A three-helix minibinder against a Lactococcus helical hairpin protein

The starting design was a 70-residue minibinder that laid three helices against its target, a helical hairpin domain-containing protein from Lactococcus. All structures and effects on binding described here came from computational prediction, and none was measured in a laboratory.

Target sequence: MSKKKSIDDLVSALNFLSDNQVTNGEQFELLASKFDDMIAEIKSQLVTAEDKIIQLNLVLKTLSGASSDDEITKSKAKEKLQQMNIDPDTSVDLLEKQAEALVIEKNIIEDKLSEVINDLRLYENIKHTSDKERENDTVRNNEVKR

Starting binder sequence: SEEAREERKERIKEVLRELIEALEEEAEGASPEDRRFIRVIIQALRVGIDEDPEGLAPVILEFIRQYRAR

Here is the predicted structure of the unmutated complex.
């Protein structure tokens, strides 16, 4: 009843259904724009992660350097933590561990960005190969003018 | 006919969905380089399948042809 089809079976079905159409340059461009959108989103995530790391490190310097008498500076640092959705009563030791976790998250985002950029490069190479084969077919067809 | 074209479009979409599943299984056993290539194919399928499945089909066939030729 439910039989898992191989990639070869699915390719054969797709060839039959598609009438062996030549690749559509517009569809390649649409897909490339989707990769660009993904890259822009990942870059936005990277900027957000970097900003969080910078602001948390500033809070850590403030809390570590403030004298016990400087309640205004400590209160501003705790306000900043609340804006970051961090419990303002979190110990310095735990905040340092959170900063370390954010660096790890940033590195994961950087790795993902590099991965998607490389995927787009591969995609563009596939399109280039396809375009080159189409150019060769056009030259061959133009050989017979009359 | 318009009914025949809509039926063919829906059949293409069904084949493309099944292809995503088969490619995901292929990727599980693939080398890191092959997995990257398969991932590009799957991503193209996911972003294009509902917008223009008939135009996507020859693109996917070209991706698979180049994957197999490596």
């Amino acid at each position: 009843m439910s039989k898992k089809k191989s990639i070869d079976d699915l390719v054969s079905a797709l060839n039959f259904l598609s009438d062996n159409q030549v690749t559509n340059g517009e569809q390649f461009e649409l897909l490339a724009s989707k990769f660009d959108d993904m890259i822009a989103e990942i870059k936005s995530q990277l900027v957000t992660a970097e900003d969080k790391i910078i602001q948390l490190n500033l809070v850590l310097k403030t809390l570590s350097g403030a004298s016990s008498d400087d309640e205004i500076t400590k209160s501003k640092a705790k306000e900043k933590l609340q804006q970051m959705n961090i419990d303002p009563d979190t110990s310095v030791d735990l905040l340092e561990k959170q900063a370390e976790a954010l660096v790890i998250e940033k590195n994961i985002i950087e790795d993902k960005l590099s991965e998607v950029i490389n995927d787009l490069r591969l995609y563009e190479n596939i399109k280039h190969t396809s375009d080159k084969e189409r150019e060769n077919d056009t030259v061959r067809n133009n050989e017979v003018k009359r | 006919s318009e009914e025949a074209r809509e039926e063919r479009k829906e059949r293409i979409k069904e084949v493309l969905r099944e292809l995503i599943e088969a490619l995901e299984e292929e990727a599980e056993g693939a080398s890191p380089e092959d997995r990257r290539f398969i991932r590009v194919i799957i991503q193209a399928l996911r972003v294009g399948i509902d917008e223009d499945p008939e135009g996507l089909a020859p693109v996917i066939l070209e991706f698979i042809r180049q994957y197999r030729a490596r």

The binder's first helix followed the target's N-terminal helix, with V15, L16 and L19 against target L10 or L14. Its second helix spanned target L31 to F35 and E115 to I126. The third touched target V11, L14, F28, Y123 and I126, among others. Salt bridges joined binder E18, E25, R39, R65 and R68 to the target. Each variant was made from the best design so far and compared with it.

R36E, in the binder's second helix, was predicted to be neutral. The arginine had only grazed target N118, D119 and L122, whereas the glutamate hydrogen-bonded to N118 and rested against L122. Tolerance of a charge reversal suggested that little depended on this side chain.

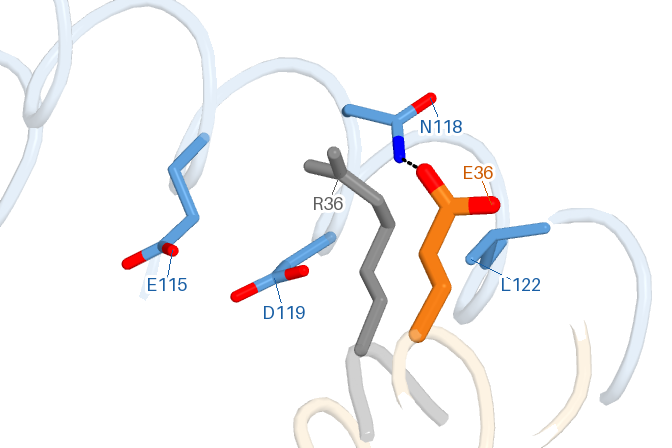
R36E beside target E115, N118, D119 and L122, with the old side chain in gray, the new one in orange and target residues in blue. Throughout, dashed lines are the polar contacts of just the one model drawn; the text counts only contacts that most of the models share.

The pair E25L/Q66M also had a neutral predicted effect. In the first helix, leucine gave up the salt bridge to target K4. In the third, methionine lay against target T129 and S130 but could not replace the glutamine's hydrogen bond to the backbone of target I126. New contacts elsewhere, including a hydrogen bond from binder E62 to target S130, may have offset these losses.

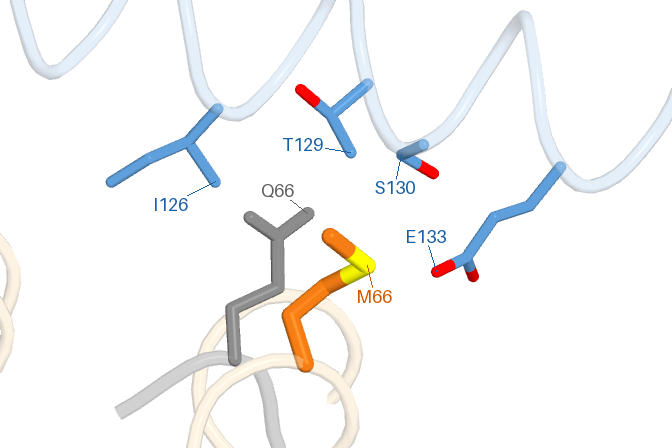
Q66M with target I126, T129, S130 and E133.

Shortening an acid in the second helix, E51D, was predicted to make no appreciable difference. The glutamate had brushed target L30 and K34, and the aspartate brushed only L30, so there was little to lose.

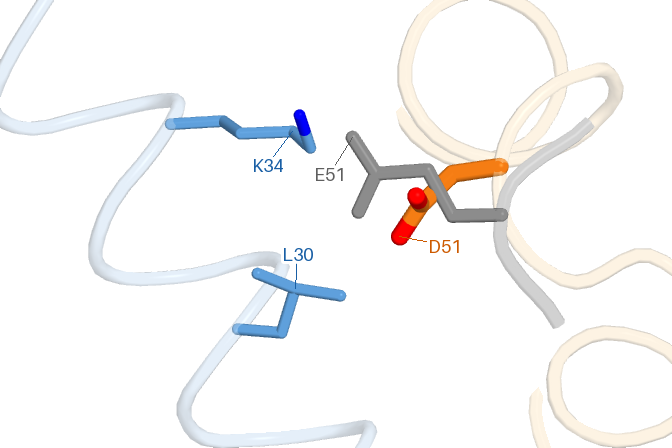
E51D near target L30 and K34.

For R8Y, in the first helix, the prediction was neutral. Tyrosine kept the arginine's contact with target L17 and added a hydrogen bond to its backbone. At this edge of the interface, the bond may simply have replaced one to water.

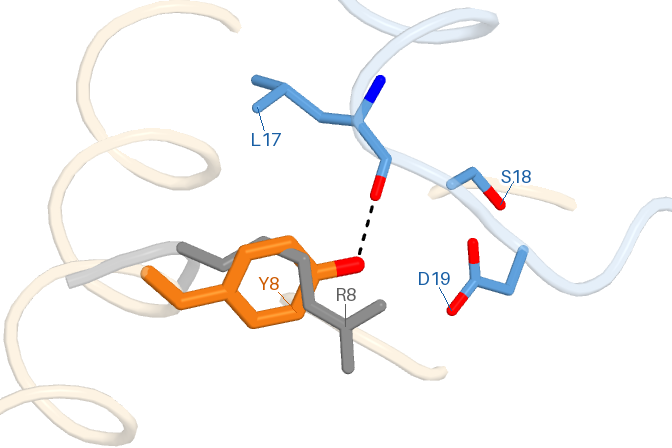
R8Y with target L17, S18 and D19.

E26L was predicted to be neutral as well. Both side chains leaned on target I7 from the first helix, and the more hydrophobic one found no additional partner.

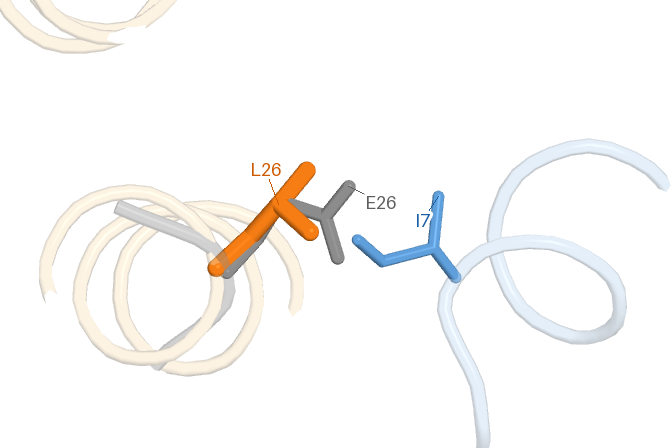
E26L next to target I7.

Together, E25G/G48L left predicted binding about the same. Glycine removed the salt bridge to target K4, while leucine in the second helix reached target L30 and L31, where there had been only a faint touch on L31. A gain and a loss may have cancelled, or neither may have mattered much.

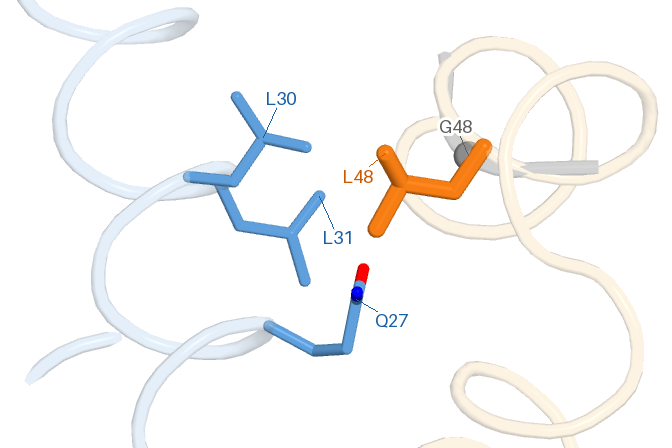
G48L with target Q27, L30 and L31.

Q43F, in the middle of the second helix, was predicted to be beneficial. The glutamine had met only target F35, but the phenylalanine also reached K34 and M38. An aromatic ring, a methionine and the aliphatic stem of a lysine form a largely nonpolar surface, which a phenyl ring probably suited better than an amide. This variant became the best design so far.

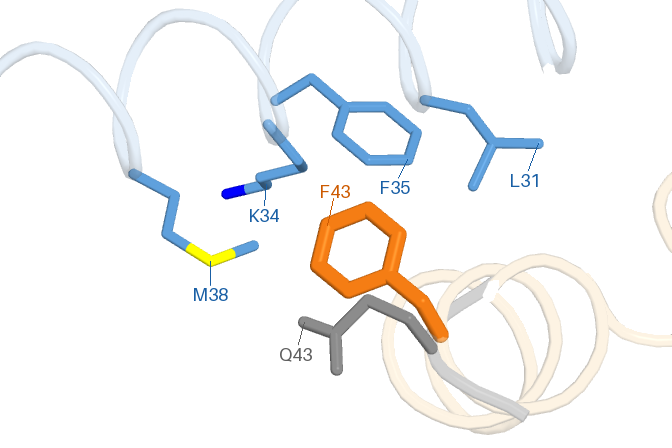
Q43F among target L31, K34, F35 and M38.

Enlarging that ring with F43W was predicted to be neutral. Tryptophan retained target K34, F35 and M38 and extended to L31. The site evidently had room for it, but phenylalanine seemed to supply most of the available benefit and was kept.

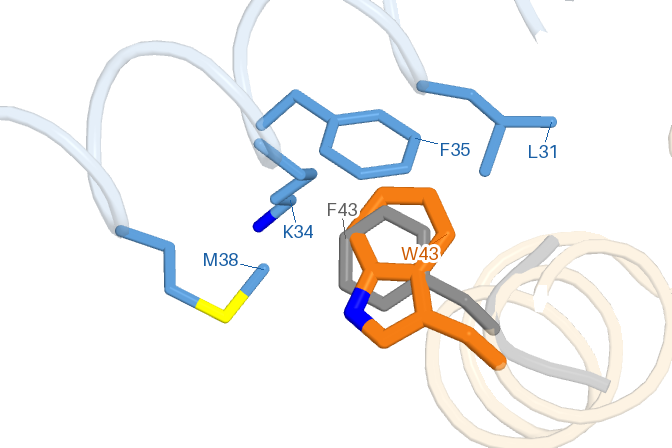
F43W among target L31, K34, F35 and M38.

V40H, one turn away, was predicted to be deleterious. Valine had sat against target D119, L122 and Y123. Histidine hydrogen-bonded to D119 and reached N118 but left Y123, and the neighboring binder R39 lost its salt bridges to target E115 and D119. The larger, polar ring probably disturbed more than its hydrogen bond repaid.

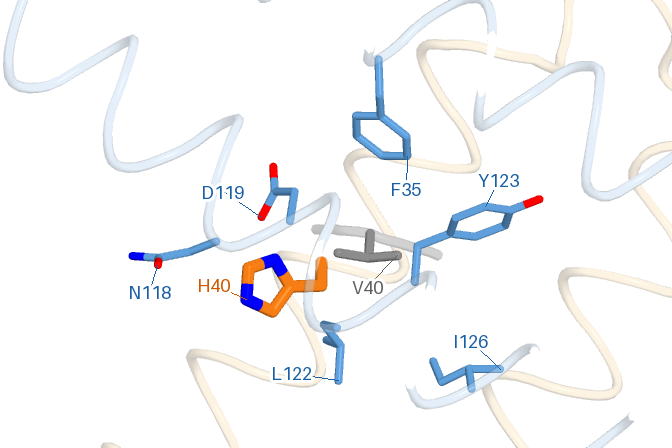
V40H with target F35, N118, D119, L122, Y123 and I126.

E26Q had no notable predicted effect. Glutamine touched target I7 just as glutamate and leucine had, suggesting that this contact was indifferent to charge and polarity.

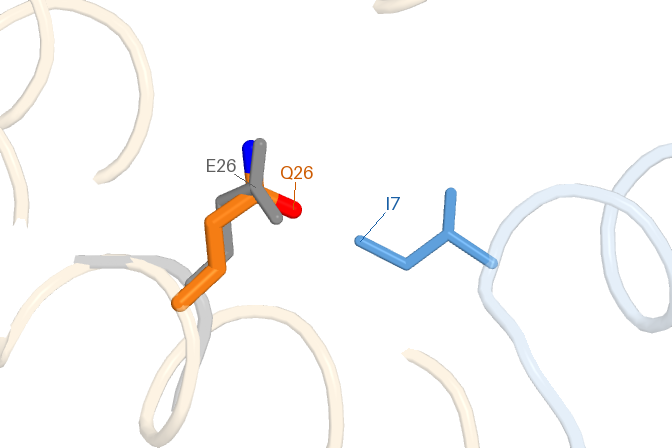
E26Q next to target I7.

The prediction for F43H was deleterious. Histidine stayed against target F35 and M38 but no longer reached K34, which formed a salt bridge with binder E51. Taken with glutamine, phenylalanine and tryptophan, this implied that the position needed a broad hydrophobic face and that aromaticity alone was insufficient.

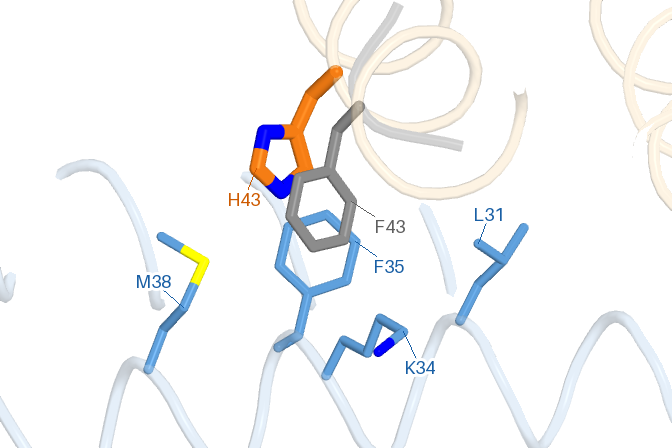
F43H among target L31, K34, F35 and M38.

A22W/P58N was predicted to be neutral overall. Tryptophan in the first helix settled on target I7 and L10, which alanine had scarcely reached, while binder E26 lost I7. In the third helix, asparagine traded the proline's contacts with target Q21, V22 and T23 for a hydrogen bond to target S18. The separate effects of the edits could not be told apart.

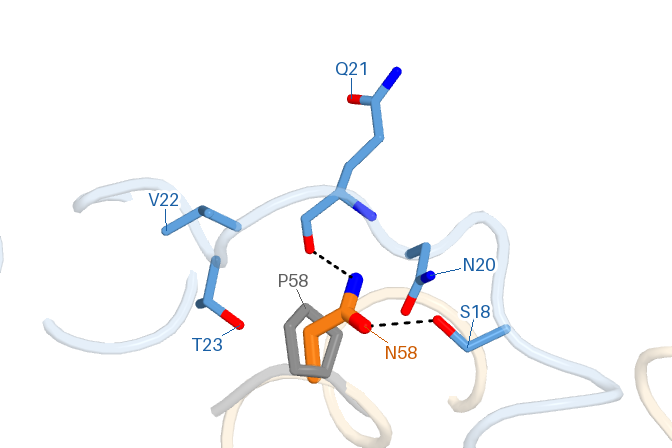
P58N with target S18, N20, Q21, V22 and T23.

With R36I, predicted binding was again little changed. The arginine in the best design so far lay against target L122, whereas isoleucine only skimmed D119 and L122. Basic, acidic and nonpolar side chains had thus all been tolerated here.

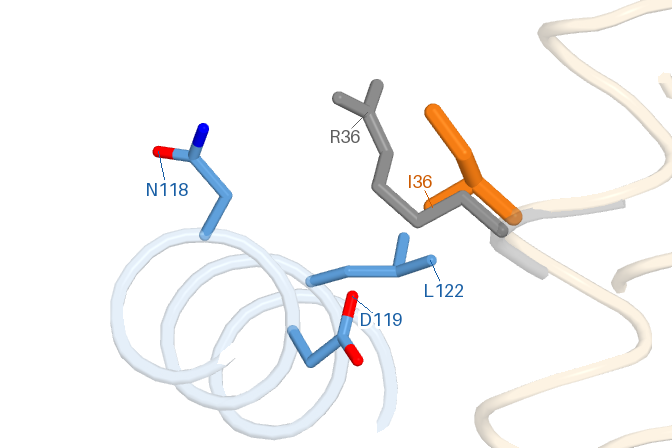
R36I near target N118, D119 and L122.

L19K, in the first helix, was predicted to be neutral. Lysine preserved the leucine's contact with target L10 and added a salt bridge to target D9, as its long stem and charged tip allow. Binder V15, however, lost target L10 and A13, which may have cancelled any gain.

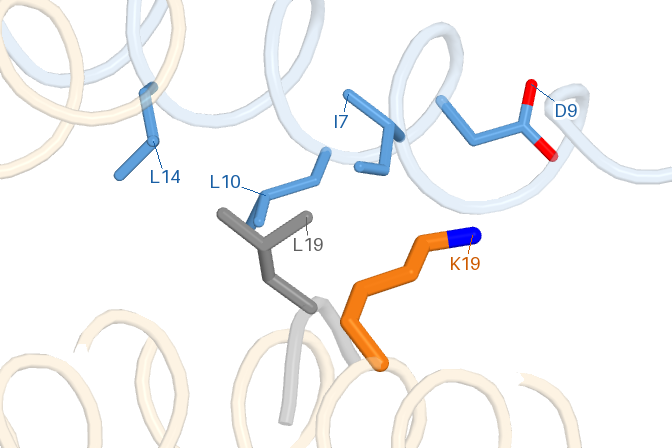
L19K with target I7, D9, L10 and L14.

D50A, in the second helix, was predicted to be beneficial. Neither residue made a lasting contact with the target, so direct contacts did not explain the result. Elsewhere, binder L23 gained target I7, and binder R36 reached target N118 and the backbone of E115. Alanine favors helices more than aspartate does and may have steadied the binder. The edit joined Q43F in the best design so far.

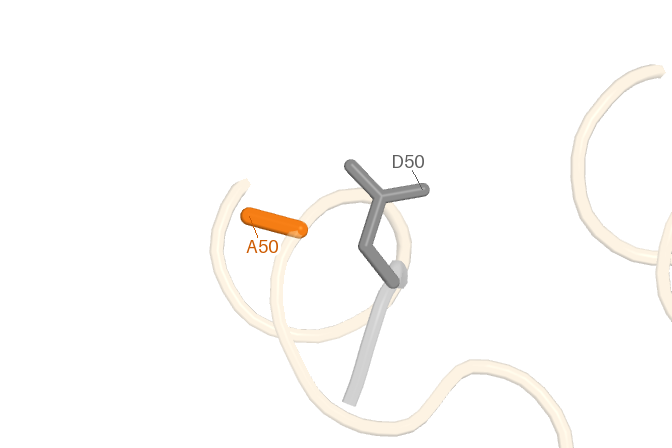
D50A, with no target residue close enough to be drawn.

R39L/R68A was predicted to be deleterious. In the second helix, R39 had formed salt bridges with target E115 and D119, and in the third, R68 had formed one with target D8. Neither replacement held on to the target. Losing these charge pairs was the likely cause, although the cost could not be assigned to either edit alone.

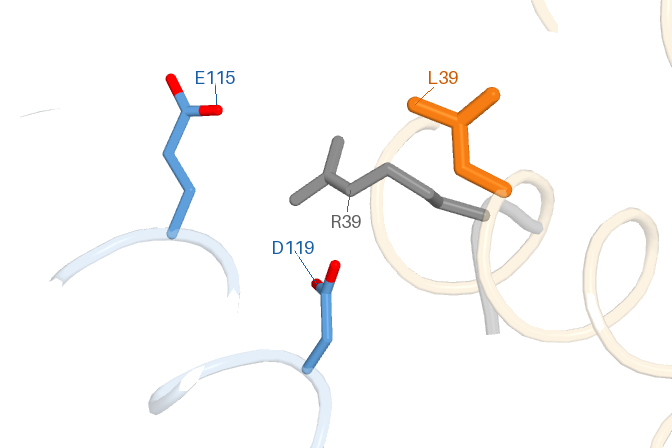
R39L with target E115 and D119.

A neutral prediction followed for L23E, in the first helix. Leucine had rested on target I7, and glutamate nearly lost touch with it, suggesting that this peripheral contact contributed little.

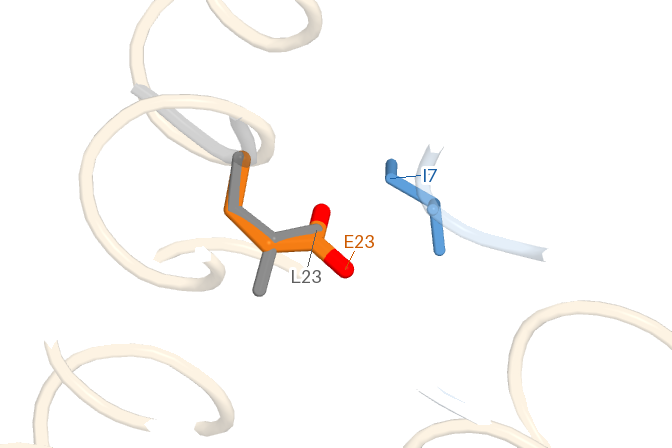
L23E next to target I7.

F37W/F63L was predicted to be beneficial. In the second helix, tryptophan covered target L122 and I126, as phenylalanine had. In the third, leucine kept target Y123 and I126 but relinquished F28 and L31. Enlarging one side chain and shrinking the other may have improved the fit around target I126, though the contacts alone did not explain the gain and neither edit was tried separately. Both were carried forward.

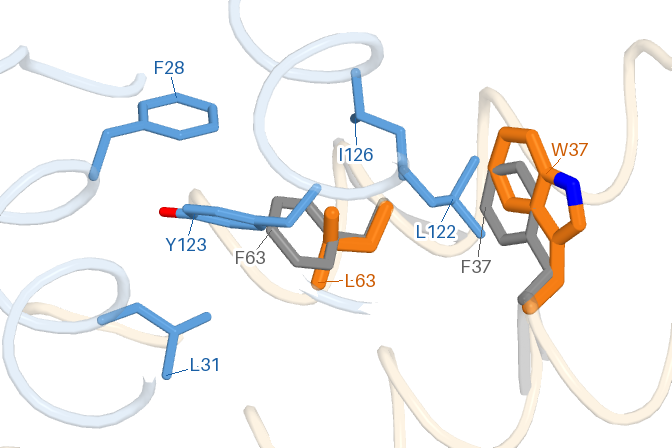
F37W and F63L with target F28, L31, L122, Y123 and I126.

The best design overall therefore carried F37W/Q43F/D50A/F63L. It was predicted to bind far better than the starting design, and its interface was modelled with confidence.

Final binder sequence: SEEAREERKERIKEVLRELIEALEEEAEGASPEDRRWIRVIIFALRVGIAEDPEGLAPVILELIRQYRAR

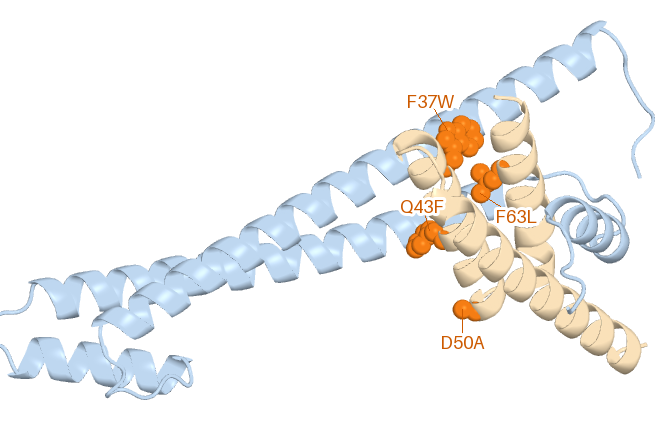
The final complex, with the target in pale blue, the binder in pale orange and side chains that differ from the start as orange spheres.

For this target, the predictions favored a hydrophobic center carried by the binder's second and third helices. Binder position 43 called for a large hydrophobic ring, phenylalanine or tryptophan, over target K34, F35 and M38, with glutamine and histidine less suitable. At binder position 40, compact valine was preferred to histidine beside target D119 and Y123. Binder W37 and L63 were favored as a pair around target L122, Y123 and I126, and alanine was preferred to aspartate at the noncontacting position 50. Binder V15, L16 and L61 covered target L14 in both the starting and final designs, although they were never varied.

Around that center, the predictions favored keeping the arginines at binder positions 39 and 68, opposite target E115, D119 and D8, and disfavored removing both. Binder positions 8, 19, 23, 26, 36 and 51 tolerated the replacements tried, and extra polar contacts at the rim brought no clear predicted gain. The changes to avoid were polar rings in the hydrophobic center and the loss of positive charge facing the target's acidic residues.